User: How does an antibody grip a surface where charged side chains sit among hydrophobic patches and exposed backbone? The target is a GntR family transcriptional regulator from Bacillus, possibly one domain of it.

Target: MELFKRTNLDKTELLLLYIMKELEADKAPVKLSYNQLQDYLRANRNTTSKAIKGLKEQGLLSVTVGQGKASNTYQLILGTKV

Starting antibody Fv: VH: QVQLQESGPGLVKPSETLSLTCTVSGFSVSSYNSHWVRQAPGKGLEWLGVISTEGKTKYNTPFTSRLTISVDTSKNQFSLKLSSVTAADTAVYYCARENKYALEHWGQGTLVTVSS VL: EIVLTQSPDFQSVTPKEKVTITCRASQSVINRLHWYQQKPDQSPKLLIKHAEFLQSGIPSRFSGSGSGTDFTLTINSLEAEDAATYYCQQHLELPLTFGQGTKLEIK

Predicted starting complex, target first:
Amino acid sequence: MELFKRTNLDKTELLLLYIMKELEADKAPVKLSYNQLQDYLRANRNTTSKAIKGLKEQGLLSVTVGQGKASNTYQLILGTKV
Amino acid sequence: QVQLQESGPGLVKPSETLSLTCTVSGFSVSSYNSHWVRQAPGKGLEWLGVISTEGKTKYNTPFTSRLTISVDTSKNQFSLKLSSVTAADTAVYYCARENKYALEHWGQGTLVTVSS
Amino acid sequence: EIVLTQSPDFQSVTPKEKVTITCRASQSVINRLHWYQQKPDQSPKLLIKHAEFLQSGIPSRFSGSGSGTDFTLTINSLEAEDAATYYCQQHLELPLTFGQGTKLEIK
């Protein structure tokens, strides 16, 4: 996989990437609570936040913060079209 | 230790072909998308094109008929050829490596002057 | 093609003052927006990638913000060495495009 060779994702970041791909977050933004993400990742809040930040920093994920107590919206960004 | 360095003639006659090579070290040219960018004297940055790790190319619209980007993995190099040059092609030419969807590493640039 | 428009084109600034440079995209680039610094006779240097992430070795006085179409580069307290031209650049789609540049001089 080209993406795997071109990034240095840790195990939690790889799992998060796979979860977002399974939810088709590359095709349309997906609304998820932190509790849902923690359940999918089988991880605590700090580990979940670190994985989200890692994907954002590598240009793979964009997060739109929900208003008030609303869940955040996630968009997976895979390659630039060539 | 990642390094890119442009090389080629600094002077090219009008109507001829501008040919540059980017020699890379600290990584394999086959592992990253490779880009060319130029900058006319006193002007802004202009993206020219990319060659992907699979050898696919995409060129900026004004250059589609004149530009060829290629790779030589055995020499760890990628190259630019721009045909039918005019004075408007006088610029500093940069090669750059893409990583994580950004041009993180750039060569030092080489000035190419198109003049009779 | 995504057009990036920077503001201002030119700014002369007293040391220690705060500098704000903006970049507006003609359509959403999500967070695939980067900032480069270019000093005279040098290649561009990546300062900030993906709108907000400061590159290793770049002073913490530099910061970036924004998403979608509106982005900002901030220099919190200008140093003399920050005199340069600054470019935004989008990496969402090809062709890659740069802003026209913002030239920053020291007063």
């Amino acid at each position: 996989m080209e993406l795997f060779k071109r990034t240095n994702l840790d195990k939690t970041e790889l799992l998060l990437l796979y979860i977002m791909k399974e939810l088709e977050a590359d095709k349309a933004p997906v609304k998820l609570s932190y509790n849902q993400l923690q359940d999918y990742l089988r991880a605590n809040r700090n580990t979940t936040s670190k994985a989200i930040k890692g994907l954002k920093e590598q240009g793979l994920l964009s997060v739109t913060v929900g208003q008030g107590k609303a869940s955040n919206t996630y968009q997976l960004i895979l390659g630039t079209k060539v | 230790q990642v390094q890119l360095q442009e090389s080629g003639p600094g002077l090219v006659k009008p109507s001829e072909t501008l040919s540059l090579t980017c020699t890379v070290s600290g990584f394999s040219v086959s592992s990253y998308n490779s880009h060319w960018v130029r900058q006319a004297p006193g002007k802004g940055l202009e993206w020219l094109g990319v060659i992907s790790t699979e050898g696919k190319t995409k060129y900026n619209t004004p250059f589609t008929s004149r530009l060829t980007i290629s790779v030589d993995t055995s020499k760890n190099q990628f190259s630019l050829k721009l045909s039918s040059v005019t004075a408007a092609d006088t610029a500093v030419y940069y090669c750059a490596r893409e990583n994580k969807y950004a041009l993180e590493h750039w060569g030092q640039g080489t000035l190419v002057t198109v003049s009779s | 093609e995504i057009v990036l428009t920077q503001s201002p084109d030119f700014q002369s600034v007293t040391p220690k003052e705060k500098v704000t440079i903006t970049c507006r995209a003609s359509q959403s680039v999500i967070n695939r927006l980067h900032w480069y610094q270019q000093k005279p006779d040098q290649s561009p240097k990546l300062l900030i990638k993906h709108a907000e992430f400061l590159q290793s070795g770049i002073p913490s006085r530099f910061s970036g913000s924004g998403s979608g179409t509106d982005f900002t580069l901030t220099i919190n307290s200008l140093e003399a060495e920050d005199a340069a031209t600054y470019y935004c650049q989008q990496h969402l789609e090809l062709p890659l495009t740069f802003g026209q540049g913002t030239k920053l001089e020291i007063k």

Model: It has to cover the nonpolar patches while giving partners to the polar groups it removes from water. All structures and binding effects here are computed predictions rather than laboratory measurements. Numbering is sequential along each chain, and each candidate is compared with the working design, the best so far.

User: True or false: K to N at light-chain position 49 strengthens binding.

Model: False; predicted binding gets far weaker. This framework lysine only grazes target E57, yet with asparagine the complex cannot be placed reliably. That small contact does not explain so large a loss. The lysine stays.

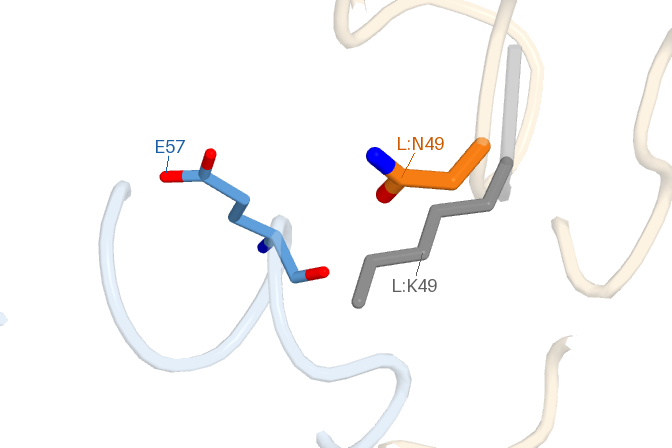
Light-chain K to N at position 49 beside target E57, with the old side chain gray, the new one orange and target residues blue. Here and below, any dashes link polar atoms that lie close in one sampled model; the text counts only contacts that most of the models share.

User: If we change F to S at light-chain position 53, do we lose affinity?

Model: No, predicted affinity is about the same. The CDR-L2 phenylalanine lies against target K53, K56 and E57, whereas serine just reaches E57. New contacts elsewhere, including a backbone hydrogen bond between heavy-chain K100 and target R6, may compensate. The working design keeps phenylalanine.

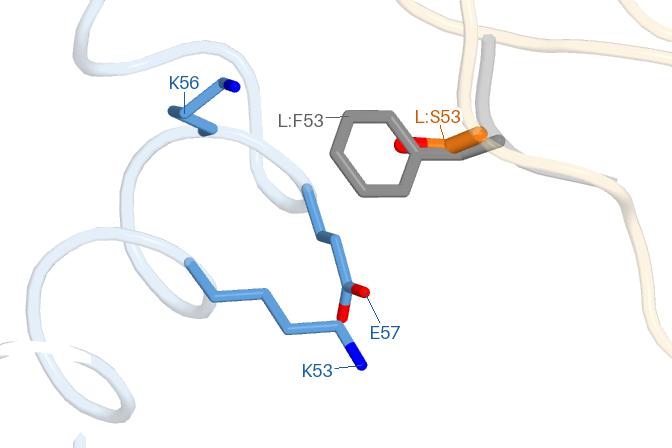
Light-chain F to S at position 53, with target K53, K56 and E57.

User: What does Y to F at heavy-chain position 101 do to the strength of the complex?

Model: It strengthens the modelled complex. The CDR-H3 tyrosine rests on target L60 and G79 and hydrogen-bonds to the G79 backbone. Phenylalanine gives up that bond, keeps both neighbours and adds target L3 and R6. Without the hydroxyl, the ring probably settles better into this largely nonpolar spot. The replacement is carried forward.

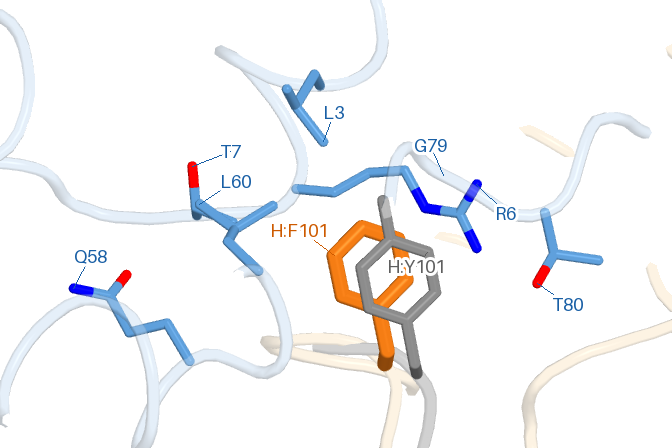
Heavy-chain Y to F at position 101, with target L3, R6, L60 and G79.

User: Is H to L at light-chain position 91 an improvement over the working design?

Model: No, it is predicted to be a large step backward. Both residues hydrogen-bond to target T80 through the CDR-L3 backbone. Heavy-chain F101 loses touch with target L3, so histidine may help shape the neighbouring interface, though the contacts hardly explain the size of the drop. Histidine stays.

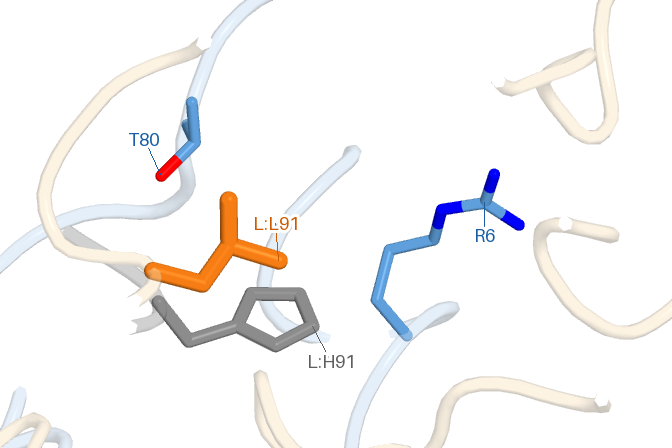
Light-chain H to L at position 91, with target R6 and T80.

User: Is the candidate with H to L at light-chain position 50 predicted to be the better binder?

Model: No, it is predicted worse. The CDR-L2 histidine covers target Q58 and G59 and hydrogen-bonds to the G59 backbone. Leucine still meets G59, but its side chain cannot form that bond, a plausible reason for the loss. Histidine is retained.

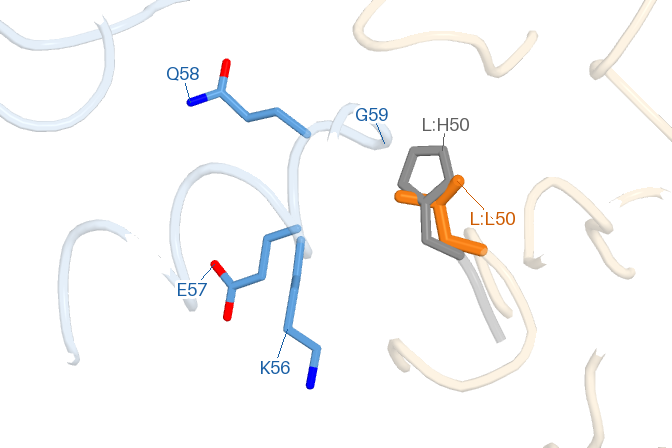
Light-chain H to L at position 50, with target Q58 and G59.

User: Where does a candidate combining F to Y at heavy-chain position 101 and R to L at light-chain position 32 land?

Model: Below the working design in predicted binding. Tyrosine bonds to the backbone of target L78 but leaves L3, R6 and L60. In CDR-L1, leucine stays against target I77 but lacks arginine's hydrogen bonds to the G59, I77 and L78 backbone. Either replacement could be responsible, and neither is kept.

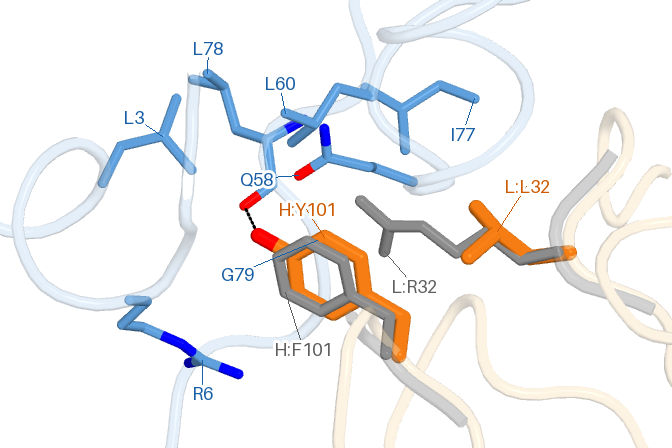
Heavy-chain F to Y at position 101 and light-chain R to L at position 32, with target L3, R6, L60, I77 and L78.

User: True or false: N to Y at heavy-chain position 33, with K to Q at heavy-chain position 100, strengthens binding.

Model: True, predicted binding improves. The CDR-H1 asparagine only brushes target E2, R6 and V82; the larger tyrosine hydrogen-bonds to E2 and leans on the other two. In CDR-H3, glutamine preserves lysine's contacts with target R6 and Q58 and adds a hydrogen bond to N8. The credit cannot be divided, and both join the working design.

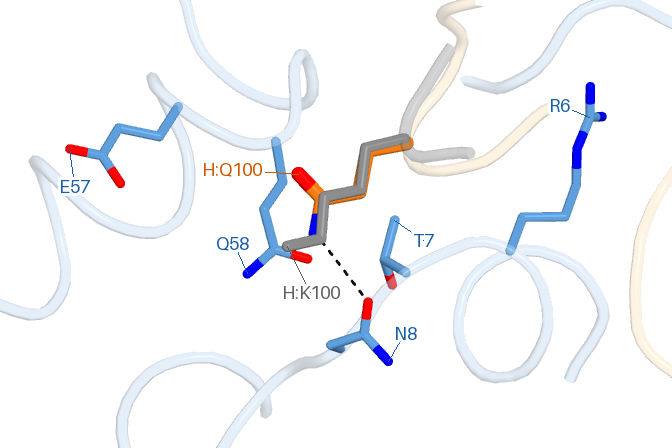
Heavy-chain K to Q at position 100, with target R6, N8 and Q58.

User: If we change F to Y at light-chain position 53, do we lose affinity?

Model: No, computed affinity holds. Both rings lie along target K56 and E57, and tyrosine also reaches target K53. The hydroxyl seems tolerated without adding much, so phenylalanine remains.

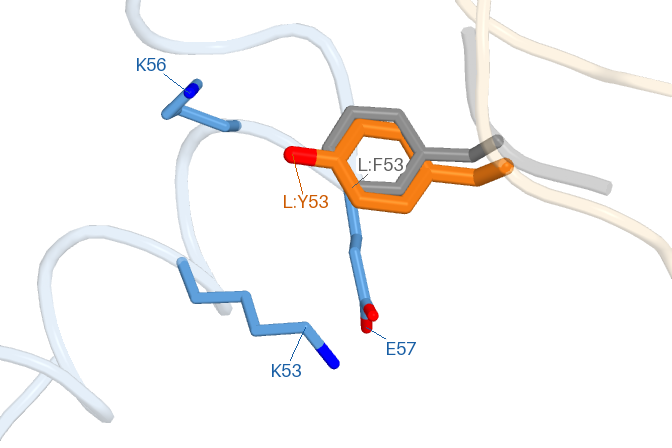
Light-chain F to Y at position 53, with target K53, K56 and E57.

User: What does F to Y at heavy-chain position 101 do to the complex on its own?

Model: It weakens predicted binding. Tyrosine keeps target R6, L60 and G79 but loses L3, and here it makes no hydrogen bond to the target. This again suggests that the spot prefers a ring without a polar tip. Phenylalanine stays.

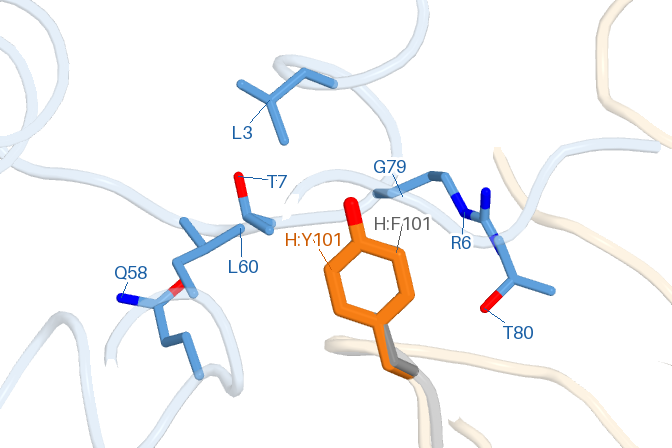
Heavy-chain F to Y at position 101, with target L3, R6, L60 and G79.

User: Is Y to R at heavy-chain position 33 an improvement?

Model: No, predicted binding is far worse. Arginine turns tyrosine's hydrogen bond with target E2 into a salt bridge and also bonds to T80, but it puts a positive charge beside target R6. Repulsion and the cost of shielding a charge from water probably outweigh the new bonds. Tyrosine is kept.

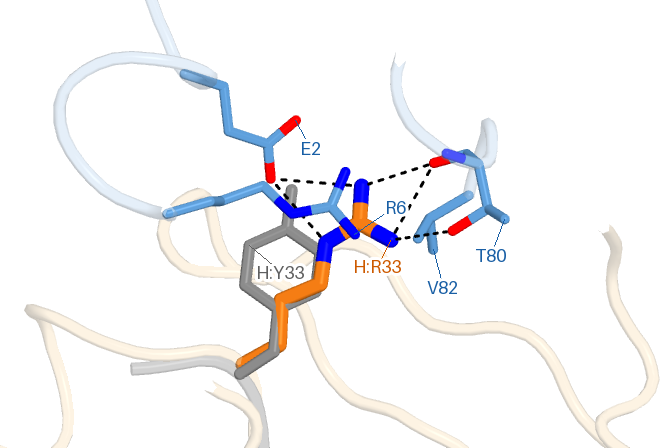
Heavy-chain Y to R at position 33, with target E2, R6, T80 and V82.

User: Is the candidate with Q to L at heavy-chain position 100 predicted to bind better?

Model: No, it is predicted to bind worse. Glutamine has a backbone-to-backbone hydrogen bond with target R6, bonds to N8 and touches Q58. Leucine trades these for packing against target L3, R6 and L60, while heavy-chain F101 loses L3. The two binder side chains may compete for one patch. Glutamine stays.

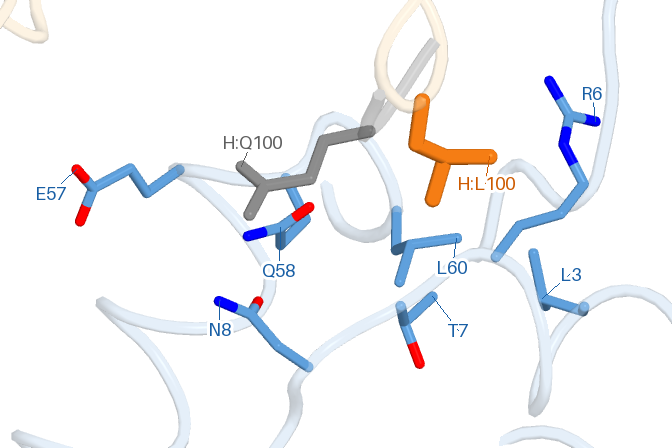
Heavy-chain Q to L at position 100, with target L3, R6, N8, Q58 and L60.

User: Where does L to H at light-chain position 94 land relative to the working design?

Model: On par, by prediction. The CDR-L3 leucine sits against target T80 and V82. Histidine keeps T80 and gains a backbone hydrogen bond with target K81, but V82 loses contact with it and with heavy-chain Y33 and V50. The changes appear to cancel, and leucine remains.

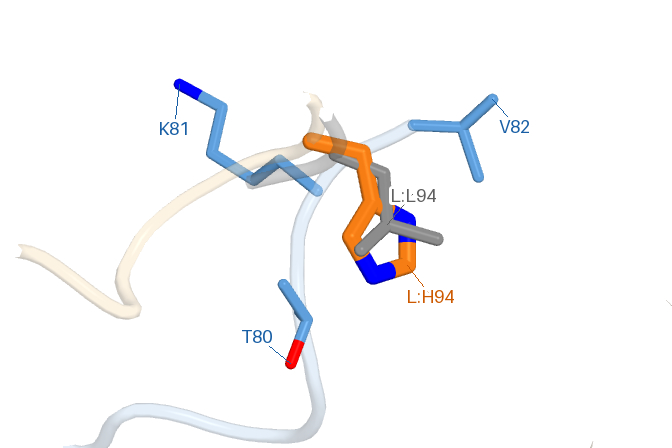
Light-chain L to H at position 94, with target T80, K81 and V82.

User: True or false: L to I at light-chain position 92 strengthens binding.

Model: False; modelled binding is essentially unchanged. Both isomers only skim target I77 and T80 from CDR-L3, so moving the branch point probably matters little. Leucine stays.

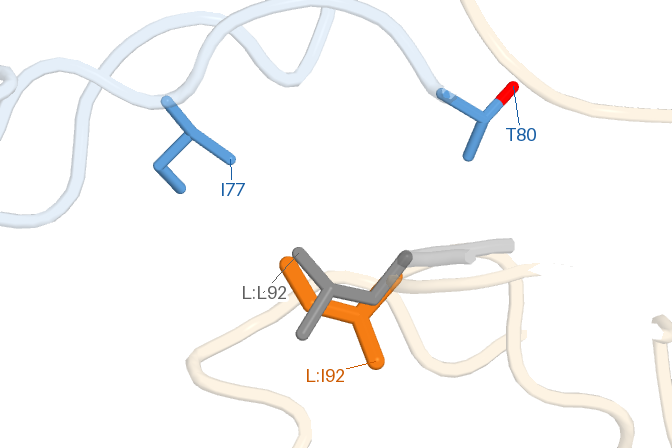
Light-chain L to I at position 92, with target I77 and T80.

User: If we change R to Q at light-chain position 32, do we lose affinity?

Model: No, we are predicted to gain it. Glutamine keeps the hydrogen bond to the target G59 backbone and the packing against I77, but drops arginine's bonds to the I77 and L78 backbone. Meanwhile heavy-chain F101 reaches target T7. A shorter, neutral side chain may cost less to bury here. Glutamine enters the working design.

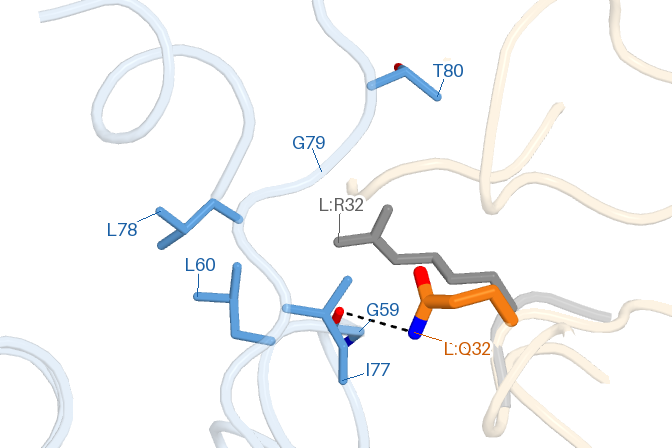
Light-chain R to Q at position 32, with target G59, I77 and L78.

User: What does Y to F at heavy-chain position 33 do to the strength of the complex?

Model: Nothing notable in the prediction. Phenylalanine loses the hydrogen bond to target E2 but still covers E2, R6 and V82, suggesting that the ring matters more than the hydroxyl. Tyrosine remains.

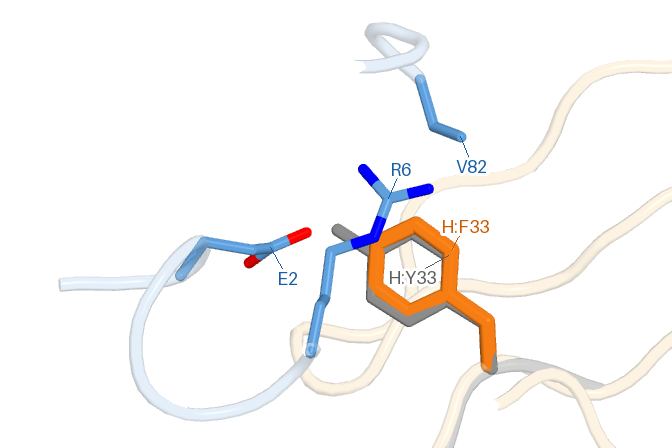
Heavy-chain Y to F at position 33, with target E2, R6 and V82.

User: Is K to L at heavy-chain position 56, together with F to D at light-chain position 53, an improvement?

Model: No, it is a predicted step backward. Either residue at the CDR-H2 position scarcely meets target V82. Aspartate forms a salt bridge with target K56 but gives up the ring's contact with target K53, and light-chain K49 slips off target E57. An acid near E57 may be unfavorable, but neither replacement is isolated. Both are left behind.

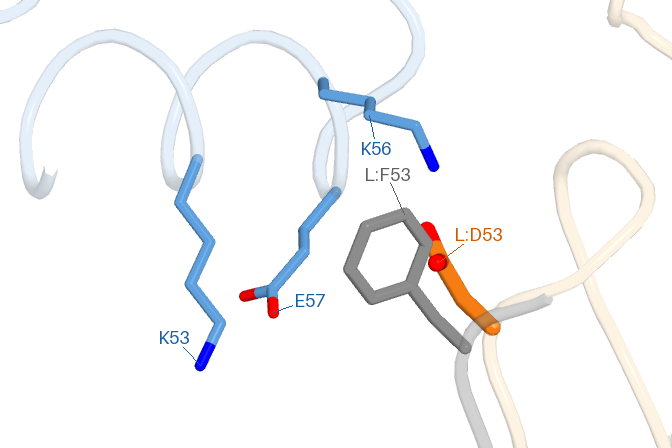
Light-chain F to D at position 53, with target K53, K56 and E57.

User: Is the candidate with S to V at heavy-chain position 31 and H to T at light-chain position 50 predicted to be the better binder?

Model: No, it is predicted worse. In CDR-H1, serine and valine alike only graze target K5. Threonine loses histidine's hydrogen bond, now to the target E57 backbone, and its close fit against Q58 and G59. That echoes the leucine result at light-chain position 50, although valine may contribute. Neither is adopted.

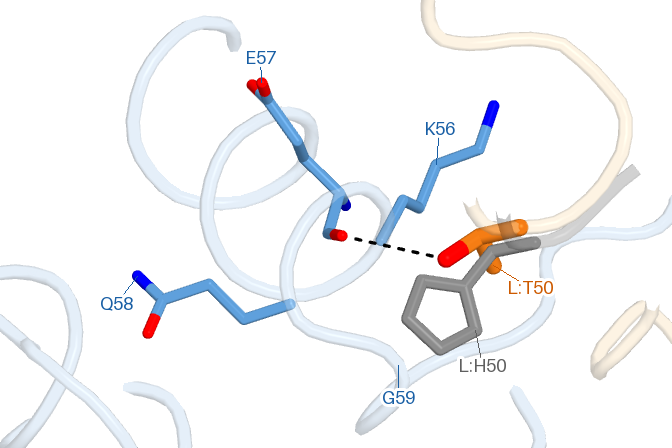
Light-chain H to T at position 50, with target E57, Q58 and G59.

User: Which design comes out best overall?

Model: The one carrying heavy-chain Y33, Q100 and F101 with light-chain Q32. It is predicted to bind far better than the starting antibody, with a confidently modelled interface.

Its sequence: VH: QVQLQESGPGLVKPSETLSLTCTVSGFSVSSYYSHWVRQAPGKGLEWLGVISTEGKTKYNTPFTSRLTISVDTSKNQFSLKLSSVTAADTAVYYCARENQFALEHWGQGTLVTVSS VL: EIVLTQSPDFQSVTPKEKVTITCRASQSVINQLHWYQQKPDQSPKLLIKHAEFLQSGIPSRFSGSGSGTDFTLTINSLEAEDAATYYCQQHLELPLTFGQGTKLEIK

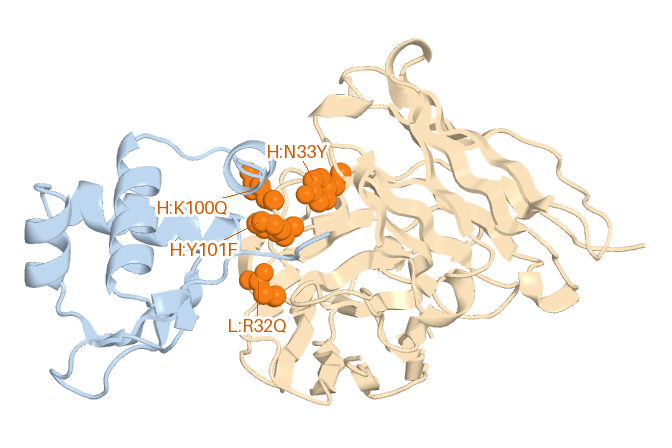
The whole final complex, with the target pale blue, the binder pale orange and side chains that differ from the start as orange spheres.

User: What does this target want from a binder?

Model: The predictions favor phenylalanine at heavy-chain position 101, against target L3, R6, L60 and G79, and an uncharged aromatic ring at heavy-chain position 33, across target E2, R6 and V82. Target R6 also forms a salt bridge with heavy-chain E98 and a backbone hydrogen bond with heavy-chain position 100, where glutamine fares better than leucine.

On the light chain, they favor polar side chains that meet the target backbone around E57 to G59: glutamine at position 32 and histidine at 50. Light-chain K49 and H91 are worth preserving, though their contacts do not fully show why. Light-chain positions 53, 92 and 94 tolerate the single replacements tried.

They disfavor arginine at heavy-chain position 33, a hydroxyl on the ring at heavy-chain position 101, and leucine in place of light-chain H50 or H91. An added salt bridge or hydrogen bond does not guarantee better predicted binding; its value seems to depend on the neighbouring charges and the packing it displaces.